# An antibody Fv against ferredoxin, replacement by replacement

The binder covered a mostly loop-built surface of ferredoxin, where exposed leucines and prolines lay among charged residues and ran into a short helix.

Target sequence: MTVQHEAETVGESHDLLEVWIDQDLCTGDGICAQYAPEVFELDIDGLAYVKGGDDELLQAPGATTPVPLPLLRDVTDSAKECPGDCIHVRRVSDKVEVYGPDAE

Starting antibody Fv: VH: EVQLVESGGGLVQPGGSLRLSCAASGFTFSDDYMSWVRQAPGKGLEWVSLILDGGDDTYYADSVKGRFTISRDNSKNTLYLQMNSLRAEDTAVYYCARSPVGSKSGAFDVWGQGTLVTVSS VL: DIQMTQSPSSLSASVGDRVTITCQASQDVKKYANWYQQKPGKAPKLLIYDGTNLHTGVPSRFSGSGSGTDFTFTISSLQPEDIATYYCQQTITLPLTFGQGTKVEIK

Co-folded model of the target and the binder:
Amino acid sequence: MTVQHEAETVGESHDLLEVWIDQDLCTGDGICAQYAPEVFELDIDGLAYVKGGDDELLQAPGATTPVPLPLLRDVTDSAKECPGDCIHVRRVSDKVEVYGPDAE
Amino acid sequence: EVQLVESGGGLVQPGGSLRLSCAASGFTFSDDYMSWVRQAPGKGLEWVSLILDGGDDTYYADSVKGRFTISRDNSKNTLYLQMNSLRAEDTAVYYCARSPVGSKSGAFDVWGQGTLVTVSS
Amino acid sequence: DIQMTQSPSSLSASVGDRVTITCQASQDVKKYANWYQQKPGKAPKLLIYDGTNLHTGVPSRFSGSGSGTDFTFTISSLQPEDIATYYCQQTITLPLTFGQGTKVEIK
């Protein structure tokens, strides 16, 4: 019997971080898709979007996707290197941005 | 040869403390996420704690939060687990395991041999 | 938490038999499922990562398939040295979780 339910810490036991892109600031350079192609994709309009389940592009403003733990470094690097400062990474539990232009 | 070697296990009374060490060799330790995984006698594998490559980001299973502290010293290629307020249910073999950041899988591709912690009166 | 449920809990098979173990995740884990072999008294050993990829040095009789929630691990021709307990694991999110294990024995 497994009773390994999480108490709150930094983030929740599922999906510690989530990421979204501000398309108004996106330069379309594609750096995020190079860093983390499983999380980000450039669409026909030349702007980057986050991917949801089934590789669906999430085009609604402010749409978020969970960051897979193995890709955490790639996603945080994309936020740091984004030319438009358009990538926002935040904790799922409290929505505090930890990487991106609104961090701190 | 890529190798992880745990030490510091032993017999301790409930409420006691132990510090486990995991010595790494044969790879660039600072490039990897490190975890502790435990296995109670006759039972399955249970993830205990994770520390990211820089050492500042740490995570814990609910069963050990507030009692265990994971840390690393990248200059000594060593991972640690400070275990306080030990309970009988913490009795297990403790393994350290690495997850190469570059592999992007999170899989534990190298494990140590394990060190036994027994918590008993 | 994401639960990983293995089936069966144990099995017995003859040398040369095809052995199949399944693992079902309670939520979508994409490709981020791994398989380990553990022989008695030894540390686990990685066999399959990302659902389907054979780890370096692992014999080709071992394979994995699936993504999302349903994963399958196969030994195409069971050998005497394959007596072990096999675990699946998801690594998409914390807590990292393992299946309960499948003990494989020779008849």

Numbering is sequential along each chain. Binder residues carry the label VH or VL, and unlabelled residues belong to the target. The covered surface included a nonpolar stretch from P68 to L71, the helical R73 and D74, the acidic E38, and a loop bearing D15 and L16.

Structures and changes in binding were all predicted by computation, and none was measured. Each variant was built on the current lead, initially the starting Fv, and compared with it.

## 1. VH L52V and VH G106R

VH L52 had only grazed L72, and VH G106 had only grazed P70. Engineered into the current lead, the two replacements were predicted to loosen binding greatly. VH V52 found no stable partner. VH R106 formed a salt bridge with E38, but the binder shifted, breaking the bridge from VH K104 to D74 and the packing of VH L50 on L69. The new ion pair apparently did not repay the disturbance, though neither replacement could be blamed alone.

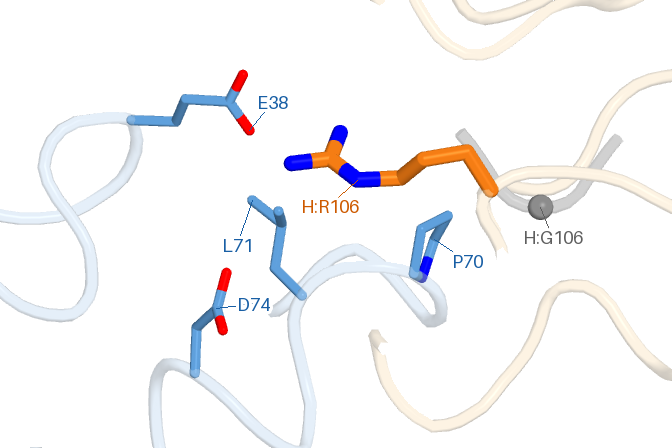
VH G106R near target E38, P70, L71 and D74, with the old side chain gray, the new one orange and target residues blue. These views use one predicted model apiece and draw its polar contacts as dashes; the text follows the consensus of the predictions, so the two can differ.

## 2. VH Y59L

VH Y59 had packed against L16. With leucine there, the predicted affinity fell. VH L59 scarcely reached L16, and in the altered pose VH K104 left L71. Leucine kept the hydrophobic character but probably lacked the reach and broad face of the ring.

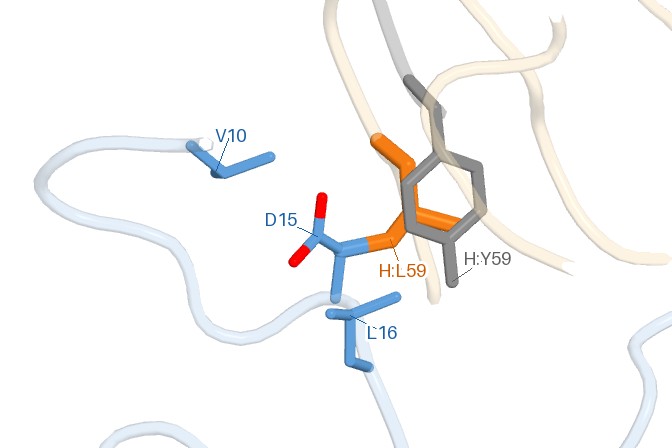
VH Y59L with target V10, D15 and L16.

## 3. VH K104V

VH K104 had lain against L71 and formed a salt bridge with D74. Once the binder took on valine, its engagement was expected to be impaired. VH V104 made no lasting contact, although VH Y59 picked up H14 as the pose moved. A short, neutral side chain presumably could not replace lysine's long stem and charged tip.

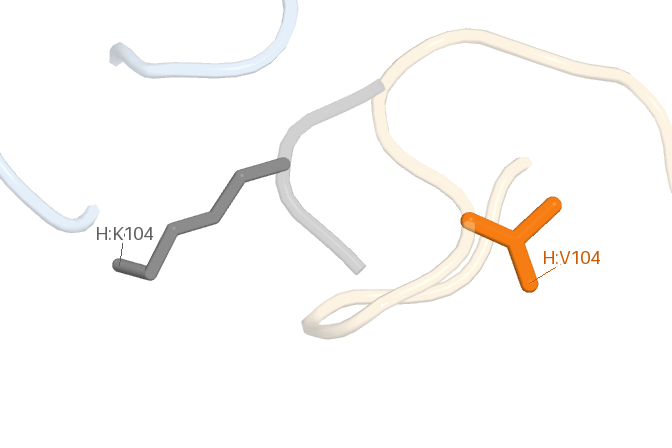
VH K104V, with the old binder laid onto the new pose and no target residue close enough to draw.

## 4. VL Y32K and VL P95R

VL Y32 had hydrogen-bonded to E38 and packed on P68, P70 and L71, while VL P95 had no steady contact. Modelling suggested that the pair loosened binding severely. No reliable pose emerged, so new contacts could not be assigned. Losing the ring over a nonpolar patch, or the proline's restraint on CDR-L3, were both plausible causes.

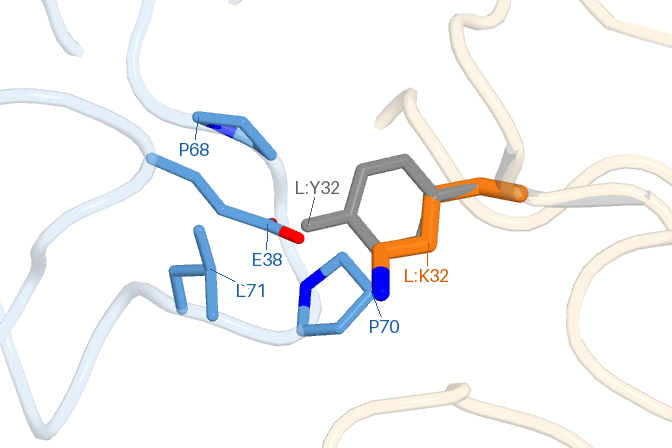
VL Y32K laid onto the earlier pose, with target E38, P68, P70 and L71.

## 5. VH L52R and VH D53N

VH L52 had lightly touched L72, and VH D53 had formed a salt bridge with R73. Introduced together, the replacements sharply weakened predicted binding. Again the complex could not be modelled with confidence. Removing a negative charge and adding a positive one near R73 may have turned attraction into repulsion.

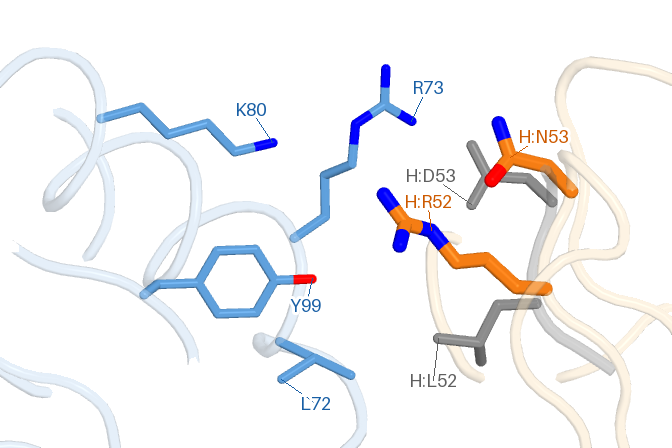
VH L52R and VH D53N laid onto the earlier pose, with target L72, R73, K80 and Y99.

## 6. VH L50S and VL L94Y

Both leucines had packed on L69, and VL L94 also on L16. With serine and tyrosine in their places, the computed affinity dropped. VH S50 lost touch with the target, while VL Y94 kept L69 but traded L16 for H14. The binder moved, and VH V101 came away from R73. Shrinking one side chain while enlarging the other probably spoiled the fit around the target's leucines.

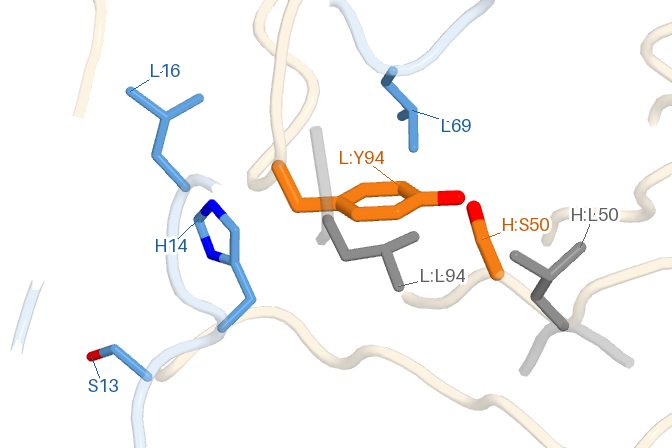
VL L94Y and VH L50S with target S13, H14, L16 and L69.

## 7. VL P95Q

VL P95 had made no steady contact with the target. With glutamine in the binder, engagement was predicted to be badly impaired. VL Q95 merely brushed D15, the pose changed, and VL I92 lost its backbone hydrogen bond with L69. The proline likely held CDR-L3 in shape, which would also fit variant 4. A residue can matter without touching the target.

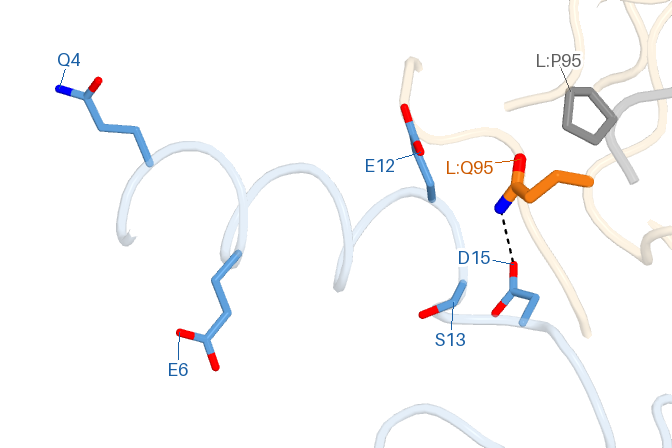
VL P95Q with target Q4, E6, E12, S13 and D15.

## 8. VL T91M and VL T93S

VL T91 had skimmed L69 and P70, and VL T93 had hydrogen-bonded to the backbone of D15. The modelled complex indicated looser binding for this pair. VL M91 packed on L69, but VL S93 held no contact, and the shifted pose separated VL L94 from L69 and VH K104 from L71. The methionine may have displaced existing packing rather than added to it.

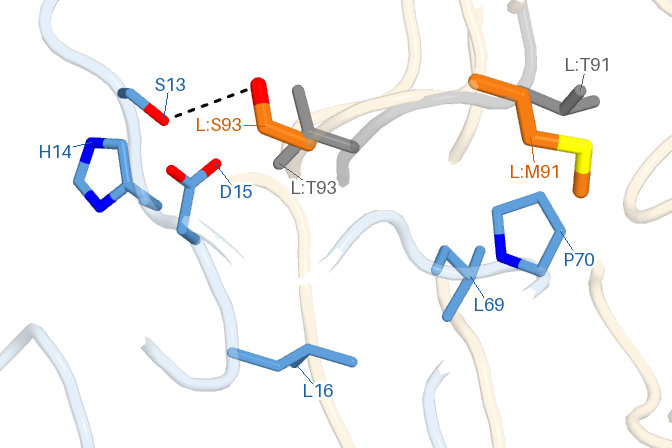
VL T93S and VL T91M with target D15, L16, L69 and P70.

## 9. VL Y32F

VL Y32 had set its ring on P68, P70 and L71 and its hydroxyl against E38. Built into the current lead, phenylalanine was predicted to tighten binding, and this variant became the lead. VL F32 kept the packing without the hydrogen bond. Nearby, VL K31 packed on E38 and VL K30 bonded to the backbone of G52, while VL D28 came close to the like-charged D54. The ring seemed to be what counted, and removing the hydroxyl may have let CDR-L1 settle closer.

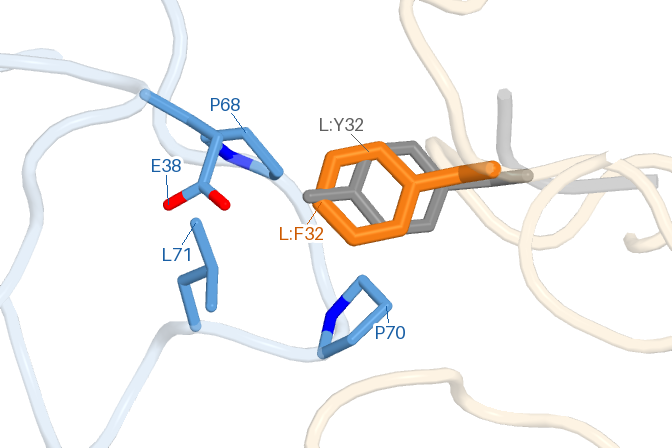
VL Y32F with target E38, P68, P70 and L71.

## 10. VH K104N and VH G106A

In the new lead, VH K104 had both packed and paired with D74, while VH G106 had brushed P70. With these replacements, the predicted affinity declined. The binder shifted, VH A106 packed on P70, and VH N104 only grazed P70, L71 and D74. As in variant 3, losing the salt bridge was a likely cost, although the alanine's effect was not isolated.

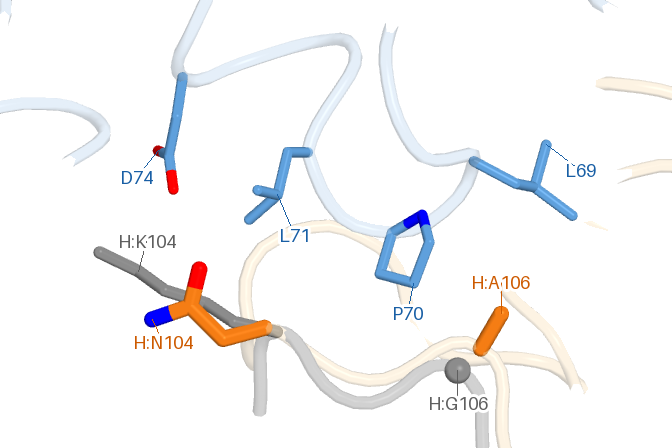
VH K104N and VH G106A with target L69, P70, L71 and D74.

## 11. VH D57T and VL D28K

VH D57 had lacked a steady partner. VL D28 had hydrogen-bonded to the backbone of D54 while sitting near its negative charge. When the binder took on both replacements, its engagement was expected to be enhanced, and both were carried forward.

VL K28 packed on G53 and formed a salt bridge with D54, and VH T57 packed on H14. In the adjusted pose, VH D56 and VH T58 made backbone hydrogen bonds with H14, and VH Y60 reached G11. Relieving repulsion at D54 and seating CDR-H2 against the H14 loop could each have helped.

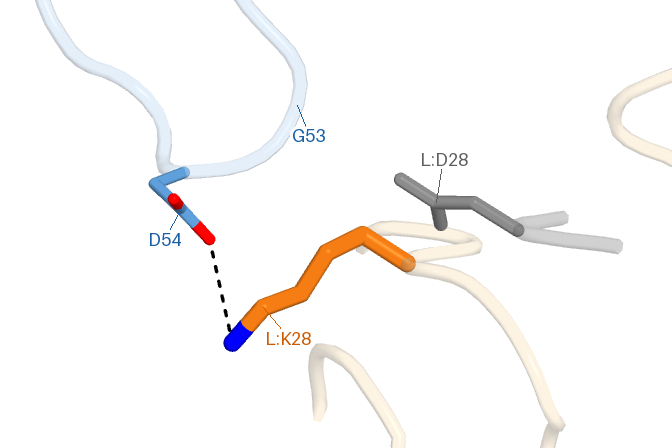
VL D28K with target G53 and D54.

## 12. VL F32D

VL F32 had rested on E38, P68, P70 and L71. The model suggested that aspartate loosened binding drastically. VL D32 gave up that packing and put a negative charge beside E38. VL I92 also lost P68, and new hydrogen bonds from VH Y33 and VH Y59 did not make up the difference. Alongside variants 4 and 9, this pointed to a preference for an uncharged ring.

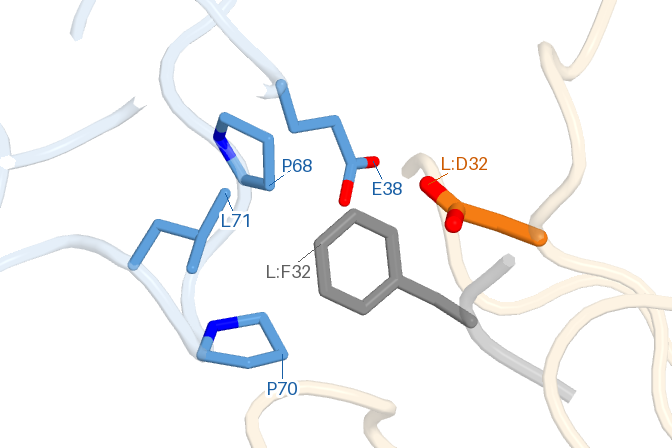
VL F32D with target E38, P68, P70 and L71.

## 13. VH Y33W and VL L94V

VH Y33 had made only glancing contact with L69 and L72, whereas VL L94 had packed on L16 and L69. Placed in the current lead, the pair tightened predicted binding and gave the next lead. VH W33 packed on L69 and L72, VL V94 kept only L16, and VH Y59 gained L16. The larger indole appeared to take over L69 as VL V94 and VH L50 released it, though neither replacement was tested alone.

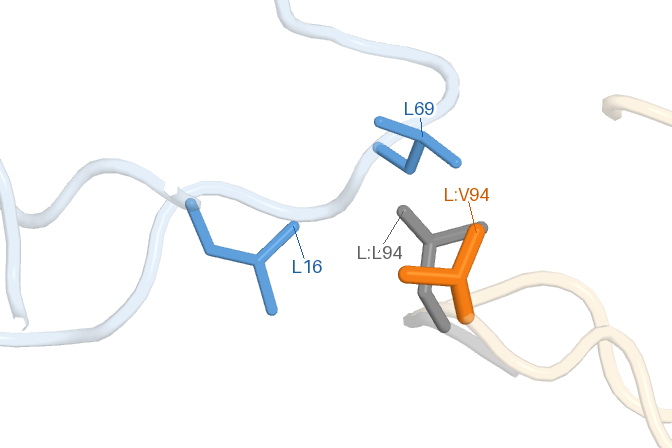
VL L94V with target L16 and L69.

## 14. VH S105G

VH S105 had been in marginal contact with P70. With glycine, the computed affinity stayed about where it was, and the lead was unchanged. VH G105 touched P70 just as lightly, so the serine side chain had probably contributed little.

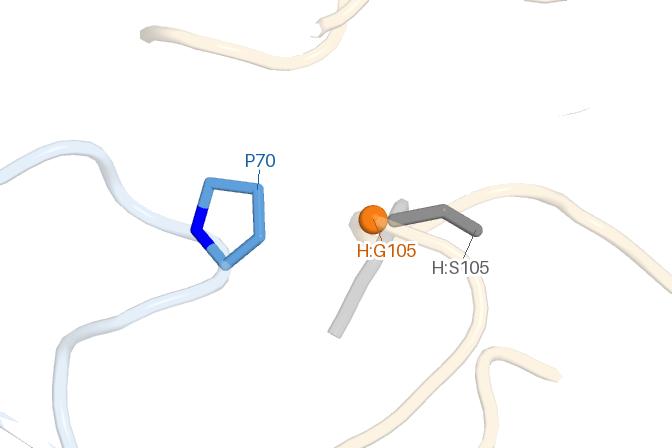
VH S105G with target P70.

## 15. VH Y59T

By now VH Y59 had come to pack on S13, H14 and L16 and to hydrogen-bond with the backbone of D15. With threonine in the binder, engagement was predicted to suffer. VH T59 held no steady contact, and as the pose moved, VH D56 and VH T58 lost their bonds to H14 and VH Y60 left G11. The tyrosine seemed to anchor its neighbours on this loop.

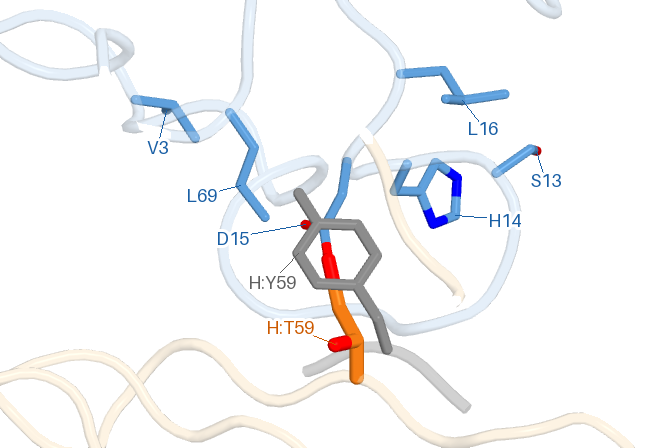
VH Y59T with target S13, H14, D15, L16 and L69.

## 16. VH L50F and VH Y59K

VH L50 had retained only slight contact with L69, while VH Y59 had spanned the loop from S13 to L16. The modelled complex pointed to much looser binding. VH F50 packed on L69 and VH K59 formed a salt bridge with D15, but the binder shifted and CDR-H2 lost its hold on H14. Loss of the tyrosine was a likely cause, given variants 2 and 15, and the bulkier VH F50 may have contributed.

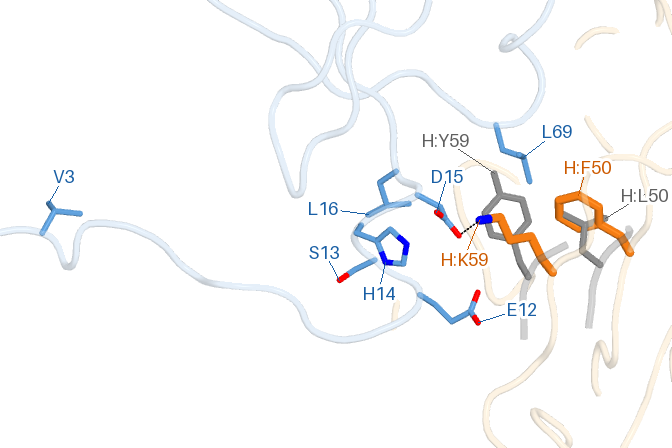
VH Y59K and VH L50F with target S13, H14, D15, L16 and L69.

## 17. VH G54N

VH G54 had no stable contact with the target. Engineered into the current lead, asparagine was predicted to leave binding essentially unchanged, and it was not kept. VH N54 also found no partner. VH W33 gained P70 and VH Y59 lost L16, with no evident net effect.

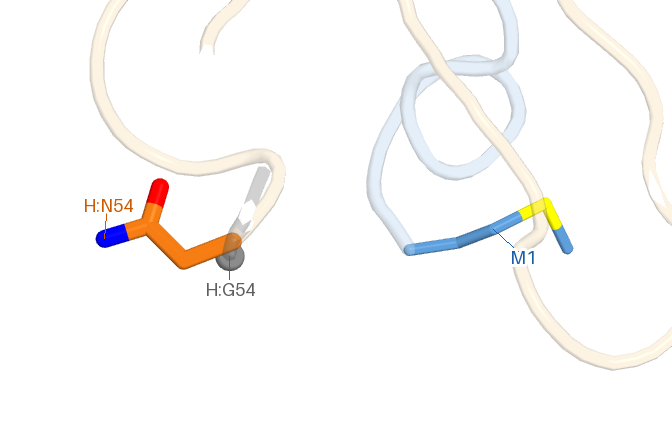
VH G54N with target M1.

## The final design and what ferredoxin asked of it

The best design was variant 13, carrying VH Y33W and VH D57T together with VL D28K, VL Y32F and VL L94V. It had a confidently modelled interface and was predicted to bind far better than the starting Fv.

Final sequence: VH: EVQLVESGGGLVQPGGSLRLSCAASGFTFSDDWMSWVRQAPGKGLEWVSLILDGGDTTYYADSVKGRFTISRDNSKNTLYLQMNSLRAEDTAVYYCARSPVGSKSGAFDVWGQGTLVTVSS VL: DIQMTQSPSSLSASVGDRVTITCQASQKVKKFANWYQQKPGKAPKLLIYDGTNLHTGVPSRFSGSGSGTDFTFTISSLQPEDIATYYCQQTITVPLTFGQGTKVEIK

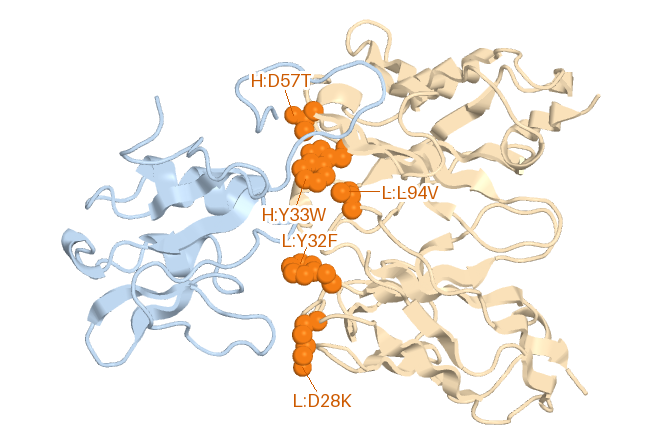
The final complex, with the target pale blue, the binder pale orange and side chains that differ from the start as orange spheres.

The predictions favored aromatic cover for the target's nonpolar residues: VL F32 on P68, P70 and L71, VH W33 on L69 and L72, and VH Y59 along S13 to L16. Smaller side chains completed the fit, with VL V94 on L16 and VH T57 on H14. At the edges they favored complementary charges, namely VH D53 for R73, VH K104 for D74 and VL K28 for D54. Backbone hydrogen bonds joined CDR-H2 to H14 and VL I92 to L69, the latter probably supported by VL P95. The evidence was firmest at VL 32, VL 95, VH 59 and VH 104, where replacements were tested singly.

The predictions disfavored charge at VL 32, loss of the ring at VH 59, a short neutral residue at VH 104 and replacement of VL P95. They also gave little reward for a new salt bridge or hydrophobic contact that came at the expense of established ones.